Tuning a nanobody against a bacterial four helix bundle protein

A phenylalanine stands out among the acidic and basic side chains of one helix in the target, a bacterial four helix bundle protein. The site spans this helix, the loop before it and part of another helix.

Target sequence: MDESSHSPQRIQDRAFEFACRIVKLHEHLCKKGETARRLGNQLLNSGTSIGANLEEAHAGQSRADFIAKCSIALKEARETHFWLRLLAATNQVSADQLKPLTQEAHEIVAILTTIVRKSKGNTEV

Starting nanobody (VHH) sequence: QLQLVESGGGLVQAGGSMRLSCAASRNLNDYFVGWHRQAPGKQRELVAKIIVGFIYYADSVKGRFTISRDNTKNTVYLQMNSLKVEDTAVYYCAATSFFGPDRYWGQGTQVTVSS

The two are predicted to dock like this:
Amino acid sequence: MDESSHSPQRIQDRAFEFACRIVKLHEHLCKKGETARRLGNQLLNSGTSIGANLEEAHAGQSRADFIAKCSIALKEARETHFWLRLLAATNQVSADQLKPLTQEAHEIVAILTTIVRKSKGNTEV
Amino acid sequence: QLQLVESGGGLVQAGGSMRLSCAASRNLNDYFVGWHRQAPGKQRELVAKIIVGFIYYADSVKGRFTISRDNTKNTVYLQMNSLKVEDTAVYYCAATSFFGPDRYWGQGTQVTVSS
């Protein structure tokens, strides 16, 4: 009941917020050591690209372009989820510390999976 | 330990304005900051938040409320204009880690909007 009193954020806004969190995590990783820095660089690239591709998807003027950009964003979200799990599994950052961000990555993957599936399944003509 | 203390609440007539302040005991560099509210019998809901340089507002307050922060004073503000009776709630300041589980709340300040 009360869940419906909170308007869900648009996916592009969630992805931008997520990118901000990834940037802050990257700053933290750069202070911890060479392995953390190198994995952090990979995480930064994939984690910020989710939102960048969604910005292009919403600026596009064709359904094909929208699907293509959302598909790229989905691939980046899956890669980001992998890096977060790897960072936790190798104790570069504690699993407890990463749990909220890792869960958000998982949810973004789920949302984008649905968007891409529904967009491909719809018949415009 | 991060402590947050809200101030500025009280009784105000509908259509009026009020500014809430949230003083932090330490800098907020590693935190998202925001305001939440809880009306009687309702769940606590997000009102506004600042994420680095970006600001979100709940649809119910857009155009009427403004969140801001002053990093030199470790303070977060909520300017509330065009207040409505449905804005009546306890308002809580929150600070949330960018990538960790830590979330800190103030004790809340009551805002009551009378018609």
């Amino acid at each position: 009941m009360d869940e419906s009193s909170h308007s869900p954020q648009r996916i592009q806004d969630r992805a931008f917020e997520f990118a901000c969190r990834i940037v802050k995590l990257h700053e933290h990783l750069c202070k911890k050591g060479e392995t953390a820095r190198r994995l952090g660089n990979q995480l930064l690239n994939s984690g910020t690209s989710i939102g960048a591709n969604l910005e292009e998807a919403h600026a596009g003027q064709s359904r094909a372009d929208f699907i293509a950009k959302c598909s790229i964003a989905l691939k980046e979200a899956r890669e980001t989820h992998f890096w977060l799990r790897l960072l936790a599994a190798t104790n570069q950052v504690s699993a407890d510390q990463l749990k909220p961000l890792t869960q958000e990555a998982h949810e973004i993957v789920a949302i984008l999976t649905t968007i891409v599936r529904k967009s491909k399944g719809n018949t415009e003509v | 330990q991060l402590q947050l203390v809200e101030s500025g609440g009280g009784l105000v007539q509908a259509g009026g304005s009020m500014r809430l302040s949230c003083a932090a005991s330490r800098n907020l560099n590693d935190y998202f900051v925001g305001w939440h509210r809880q009306a009687p019998g309702k769940q606590r809901e997000l009102v506004a938040k600042i994420i680095v340089g970006f600001i979100y507002y709940a649809d119910s307050v857009k155009g009427r409320f403004t969140i801001s922060r002053d990093n030199t004073k470790n303070t977060v503000y909520l300017q509330m204009n065009s207040l409505k009776v449905e804005d009546t709630a306890v308002y809580y300041c929150a600070a949330t880690s960018f990538f960790g589980p830590d979330r800190y709340w103030g004790q809340g300040t009551q805002v009551t909007v009378s018609s």

Nothing here is measured: all structures and binding effects are computational predictions. Numbering runs sequentially along each chain rather than by an antibody scheme. Each step modifies the running best, initially the starting nanobody.

Step 1. F32M changes the binder's CDR1 residue lying against target Arg21, and Y56F changes the CDR2 residue against target Asp13. Note on this pair: predicted binding goes up, and both substitutions are kept. Met32 still meets Arg21, while Phe56, lacking the hydroxyl, rests on target Gln9. A more flexible chain or a less polar ring may fit better, but their effects cannot be separated.

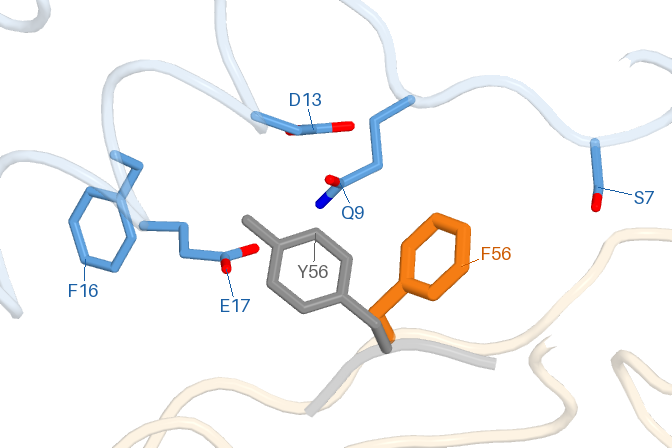
Y56F near target Ser7, Gln9, Asp13, Phe16 and Glu17, with the old side chain gray, the new one orange and target residues blue. The close-ups each come from a single predicted structure, whose polar contacts are dashed; the text counts only contacts that most of the models share.

Step 2. K49N replaces the CDR2 lysine that forms a salt bridge with target Glu17. Put simply, K49N is predicted to make this binder stick far less tightly, and it is dropped. No reliable binding arrangement emerges. Asparagine is short and neutral, so losing the charge pair is the likely cause.

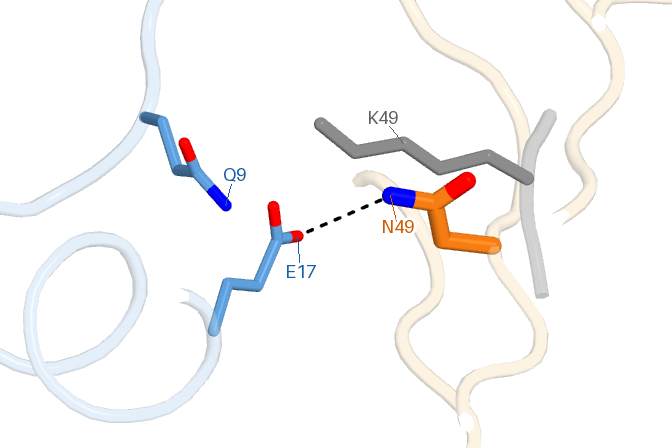
K49N beside target Gln9 and Glu17.

Step 3. K49N again replaces the partner of target Glu17, now with A58Y at a CDR2 alanine that grazes target Ser7. The modelled interaction loses strength against the running best, so neither is kept. Asn49 only brushes Glu17, while Tyr58 lies against Ser7. The loss is milder than with K49N alone, suggesting that the tyrosine partly compensates.

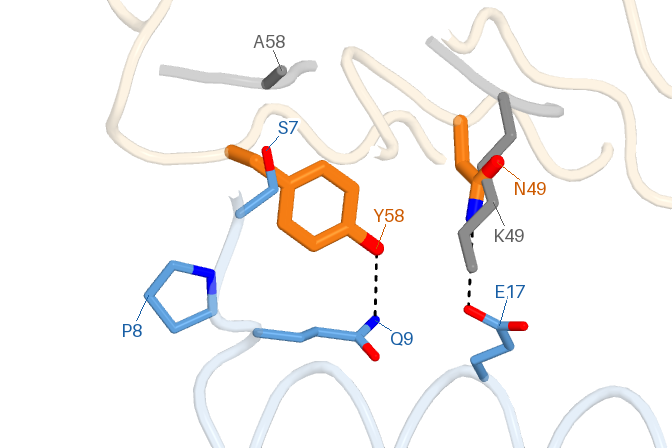
K49N and A58Y with target Ser7, Pro8, Gln9 and Glu17.

Step 4. M32P puts proline where the binder's methionine leans on target Arg21. Note on M32P: predicted binding goes down sharply, and Met32 stays. The variant cannot be placed on the target with confidence. Proline restricts the backbone and lacks an amide hydrogen, which may distort CDR1.

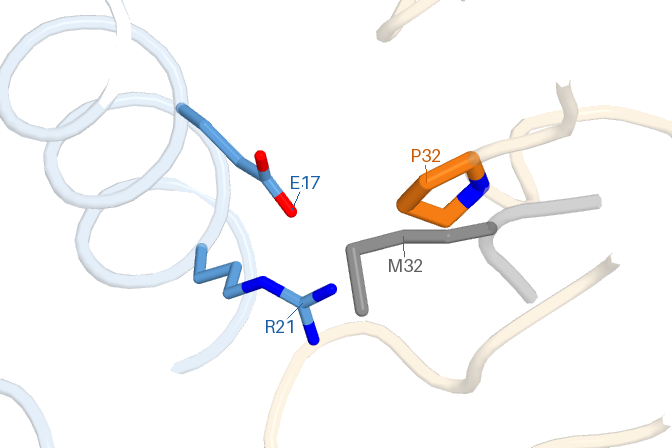
M32P beside target Glu17 and Arg21.

Step 5. V52M lengthens a CDR2 side chain that scarcely reaches target Cys20 and Lys24. Put simply, V52M is expected to make this binder stick more tightly, and it joins the running best. Met52 now settles against both residues. Its flexible, nonpolar chain probably fills space beside the cysteine and the lysine's hydrocarbon stem.

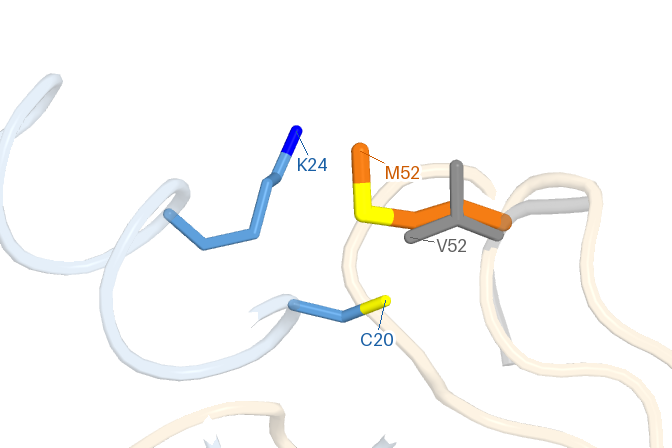
V52M beside target Cys20 and Lys24.

Step 6. F54V and F56L remove two CDR2 rings, the first resting on target Asp13 and Phe16, the second on Gln9. The variant's computed interaction is weaker than that of the running best, so both rings stay. Val54 still meets Phe16, and Leu56 contacts Asp13. Smaller aliphatic groups may cover this surface less well, though either substitution could be responsible.

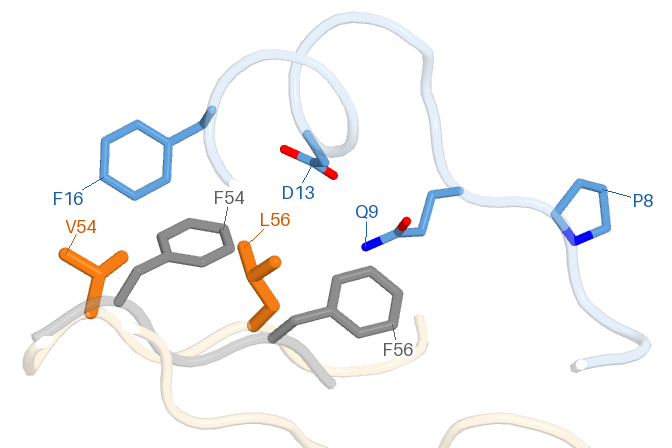
F54V and F56L with target Pro8, Gln9, Asp13 and Phe16.

Step 7. F98I alters a CDR3 residue that lies against target Arg21 and Lys24 and hydrogen bonds to Arg21 through its backbone. Note on F98I: predicted binding falls steeply, and the substitution is discarded. No dependable model of the complex results. Branched isoleucine is still hydrophobic, so the ring's size or flatness probably matters against these long side chains.

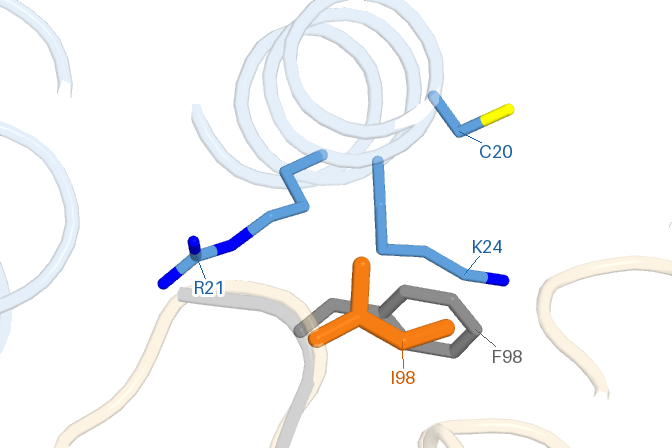
F98I beside target Cys20, Arg21 and Lys24.

Step 8. I51V trims a CDR2 residue touching target Glu17 and Cys20. Put simply, I51V tightens predicted binding, and it is carried forward. Val51 keeps both contacts, while binder Arg44 now meets target Ser5 and binder Lys49 hydrogen bonds to target Gln9. The smaller side chain may let the nanobody settle closer to the target's N-terminal loop.

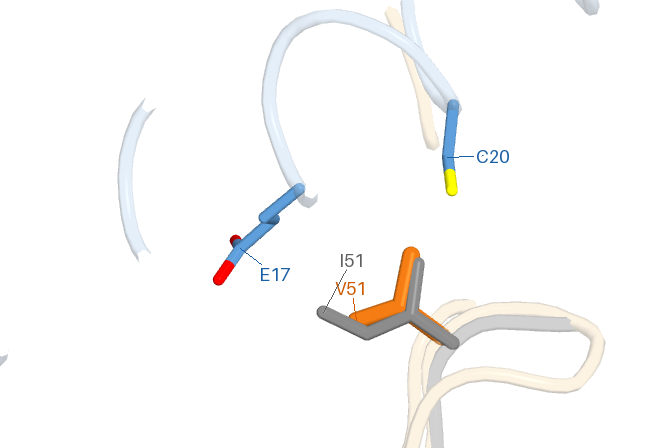
I51V beside target Glu17 and Cys20.

Step 9. T96Q replaces a CDR3 threonine with no consistent target contact. The modelled interaction gains strength over the running best, and T96Q is kept. Gln96 only skims target Arg21. In the binder's framework, Gln43 gains contact with target His6, and Leu46 with target Ser7 and Pro8, while the Lys49 hydrogen bond to Gln9 disappears. The benefit may therefore be indirect, through a shift in how the nanobody sits.

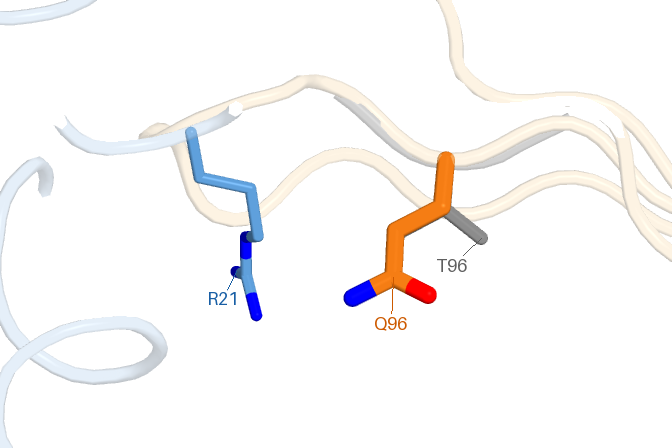
T96Q beside target Arg21.

Step 10. F56A removes the binder ring that now covers target Pro8, Gln9 and Asp13. Note on F56A: computed binding goes down, so Phe56 stays. Ala56 makes no lasting contact, and despite new contacts elsewhere, framework hydrogen bonds to target Ser5 and His6 are lost. The ring probably helps hold the target's loop against the binder.

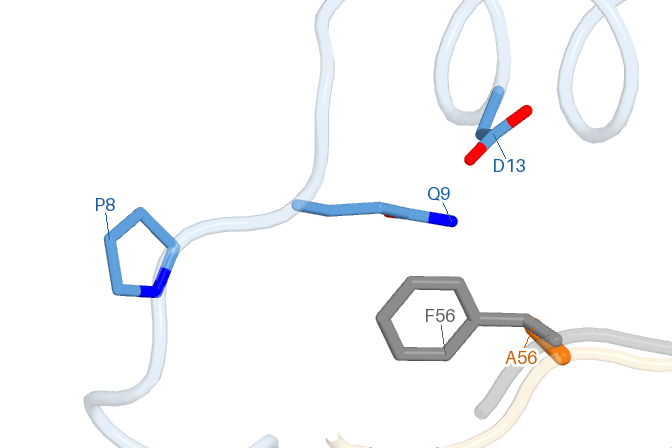
F56A beside target Pro8, Gln9 and Asp13.

Step 11. F98D puts an acid in place of the binder ring lying on target Arg21 and Lys24. Put simply, this binder is predicted to stick far less tightly, and it is set aside. Its position on the target is uncertain. Together with F98I, this suggests that these basic residues favor a broad aromatic face, for which an opposite charge is no substitute.

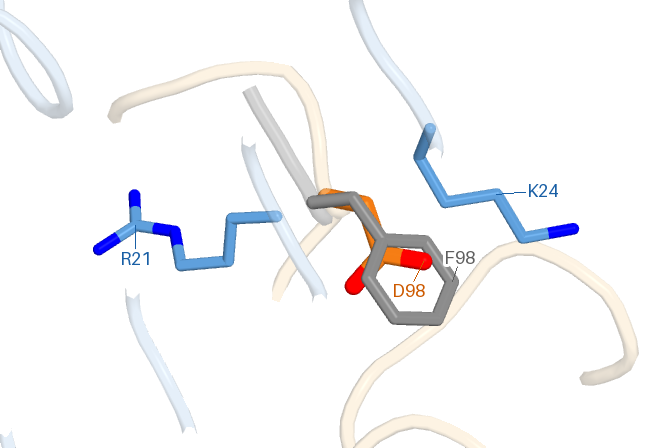
F98D, overlaid on the earlier design's pose, with target Arg21 and Lys24.

Step 12. F56N swaps the binder ring over target Pro8, Gln9 and Asp13 for a small amide. The predicted interaction loses strength against the running best, which is unchanged. Asn56 just grazes Gln9 and Asp13. Contacts appear with target Met1, but the same framework hydrogen bonds vanish as with alanine, again pointing to a need for bulk.

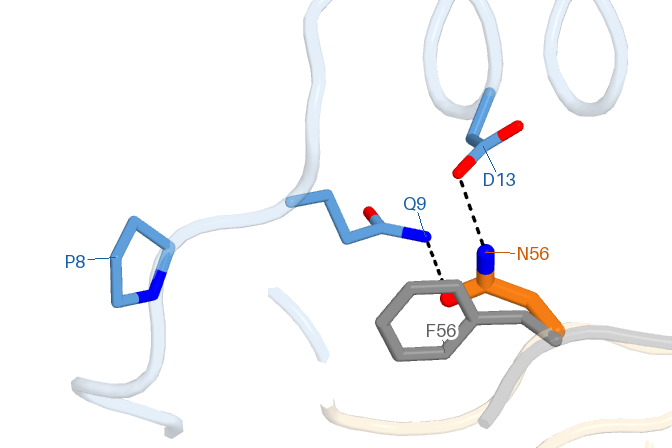
F56N beside target Pro8, Gln9 and Asp13.

Step 13. F54R introduces a positive charge where the binder's ring meets target Phe16. Note on F54R: predicted binding drops greatly, and Phe54 stays. Arg54 still touches Phe16 and forms a salt bridge with target Asp13, but binder Lys49 loses its close fit against Glu17 and some framework contacts with the loop disappear. The new charge pair apparently cannot repay the lost aromatic pairing and these disturbances.

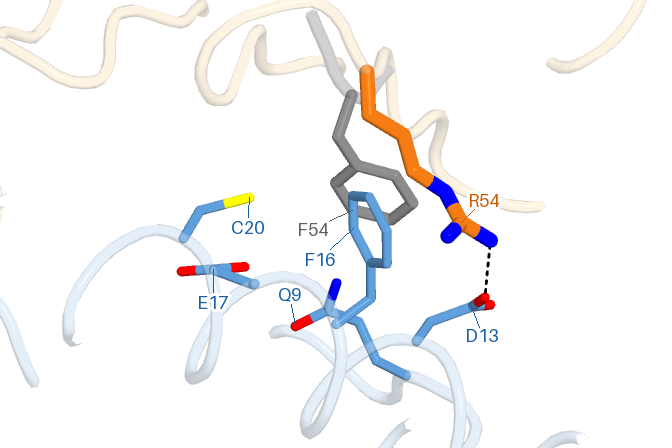
F54R with target Gln9, Asp13, Phe16, Glu17 and Cys20.

Step 14. F54Y adds a hydroxyl to the ring against target Phe16, and G100A enlarges a CDR3 glycine that brushes target Gln97 and Pro100. Put simply, the pair is expected to loosen binding, and neither is kept. Tyr54 retains Phe16 and hydrogen bonds to target Asp13, while Ala100 remains in marginal contact. The contacts do not explain the loss, and neither substitution is tested alone.

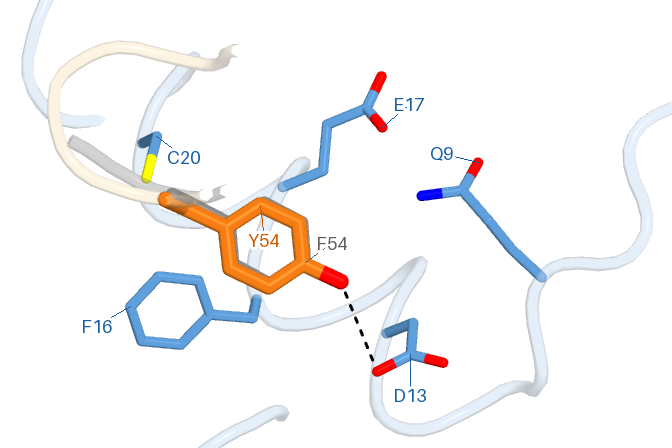
F54Y with target Gln9, Asp13, Phe16, Glu17 and Cys20.

Step 15. M32D replaces the methionine now against target Glu17 and Arg21, while F54Y again modifies the ring on Phe16. The computed interaction is far weaker than that of the running best, so both are dropped. No trustworthy complex emerges. Aspartate may be repelled by Glu17, and the milder loss in step 14 casts suspicion on M32D without isolating it.

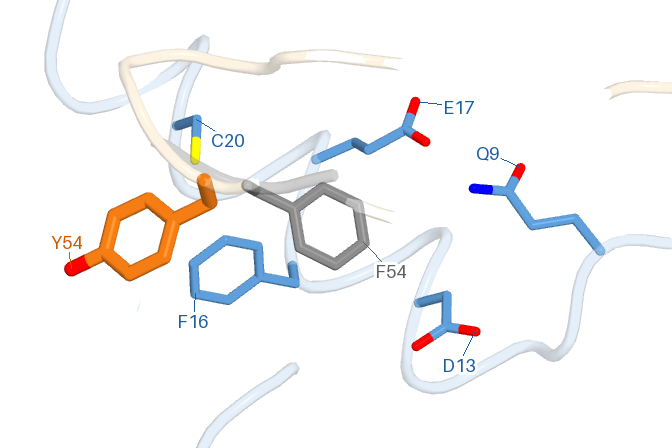
F54Y in this variant, near target Asp13, Phe16 and Glu17.

Step 16. F99L shrinks a CDR3 residue nestled among target Lys24, Leu25, His28 and Gln97. Note on F99L: modelled binding goes down, and Phe99 stays. Leu99 keeps these neighbors except Lys24, and binder Lys49 fits less closely against Glu17. Leucine probably fills this space between helices less completely.

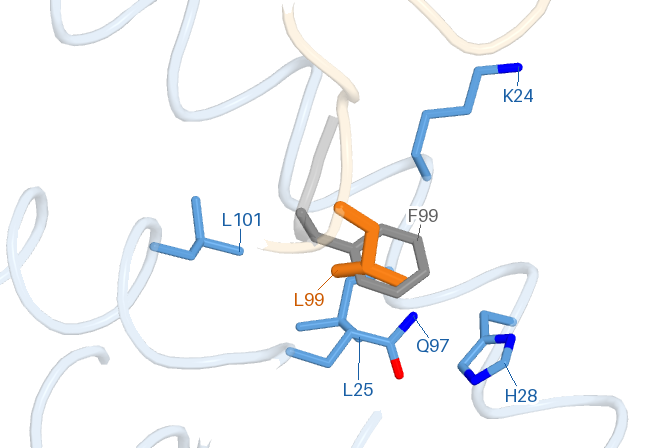
F99L with target Lys24, Leu25, His28, Gln97 and Leu101.

Step 17. G100F adds a large ring to the binder glycine that skims target Gln97 and Pro100. Put simply, G100F is predicted to make this binder stick much less tightly, and it is rejected. Phe100 reaches target His28, Val93 and Gln97, but framework contacts with Ser5 and His6 are lost. Bulk here may tilt the nanobody away from the loop.

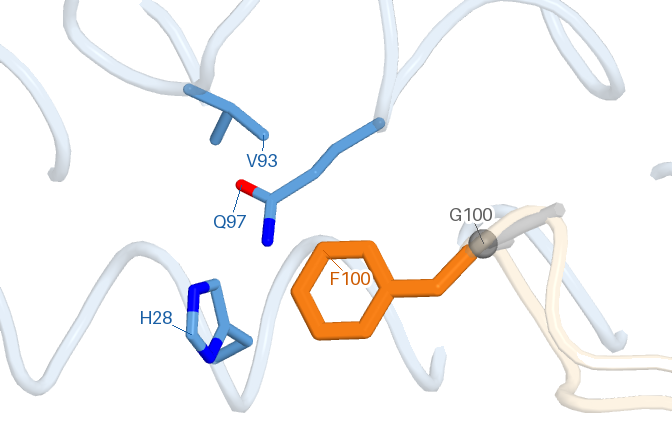
G100F beside target His28, Val93 and Gln97.

Step 18. K49E reverses the charge of the binder lysine paired with target Glu17. The predicted interaction loses a great deal of strength against the running best, so Lys49 stays. The variant finds no convincing placement. Repulsion between the acids is plausible, although K49N suggests that losing the lysine is damaging enough.

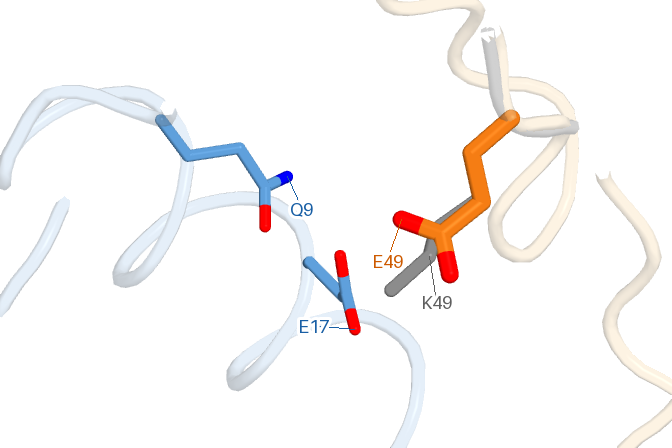
K49E, overlaid on the earlier design's pose, with target Gln9 and Glu17.

The best design overall comes from step 9 and carries F32M, I51V, V52M, Y56F and T96Q. Its predicted binding is far better than the starting nanobody's, and its interface is modelled with confidence.

Final sequence: QLQLVESGGGLVQAGGSMRLSCAASRNLNDYMVGWHRQAPGKQRELVAKIVMGFIFYADSVKGRFTISRDNTKNTVYLQMNSLKVEDTAVYYCAAQSFFGPDRYWGQGTQVTVSS

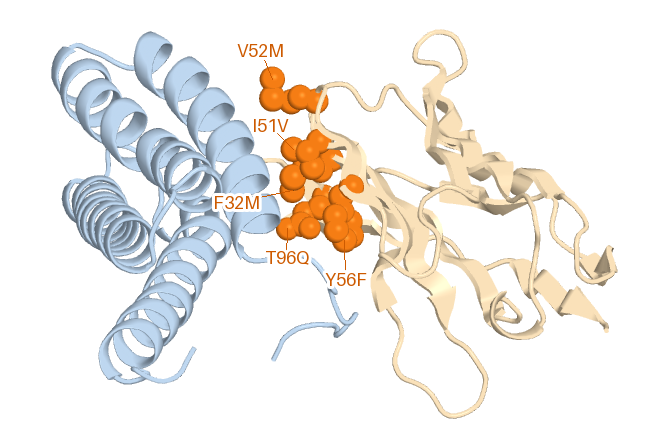
The final complex, with the target pale blue, the binder pale orange and side chains that differ from the start as orange spheres.

The predictions favor a binder that pairs Lys49 with target Glu17 and spreads aromatic rings across the site: Phe54 on target Phe16, Phe56 over Pro8, Gln9 and Asp13, Phe98 on Arg21 and Lys24, and Phe99 among Lys24, Leu25, His28 and Gln97. Around target Cys20, they prefer a compact valine at binder position 51 and a longer methionine at 52. Near target Arg21, Gln96 is favored and Met32 fits, though its own contribution is not isolated. Binder framework residues His36, Gln43, Arg44, Leu46 and Trp105 hold the target's N-terminal loop.

The predictions disfavor removing the positive charge at 49, shrinking the rings or trading them for charges, and placing proline or probably aspartate at 32 or bulk at 100. A new local contact seems to help only when the rest of the interface stays seated.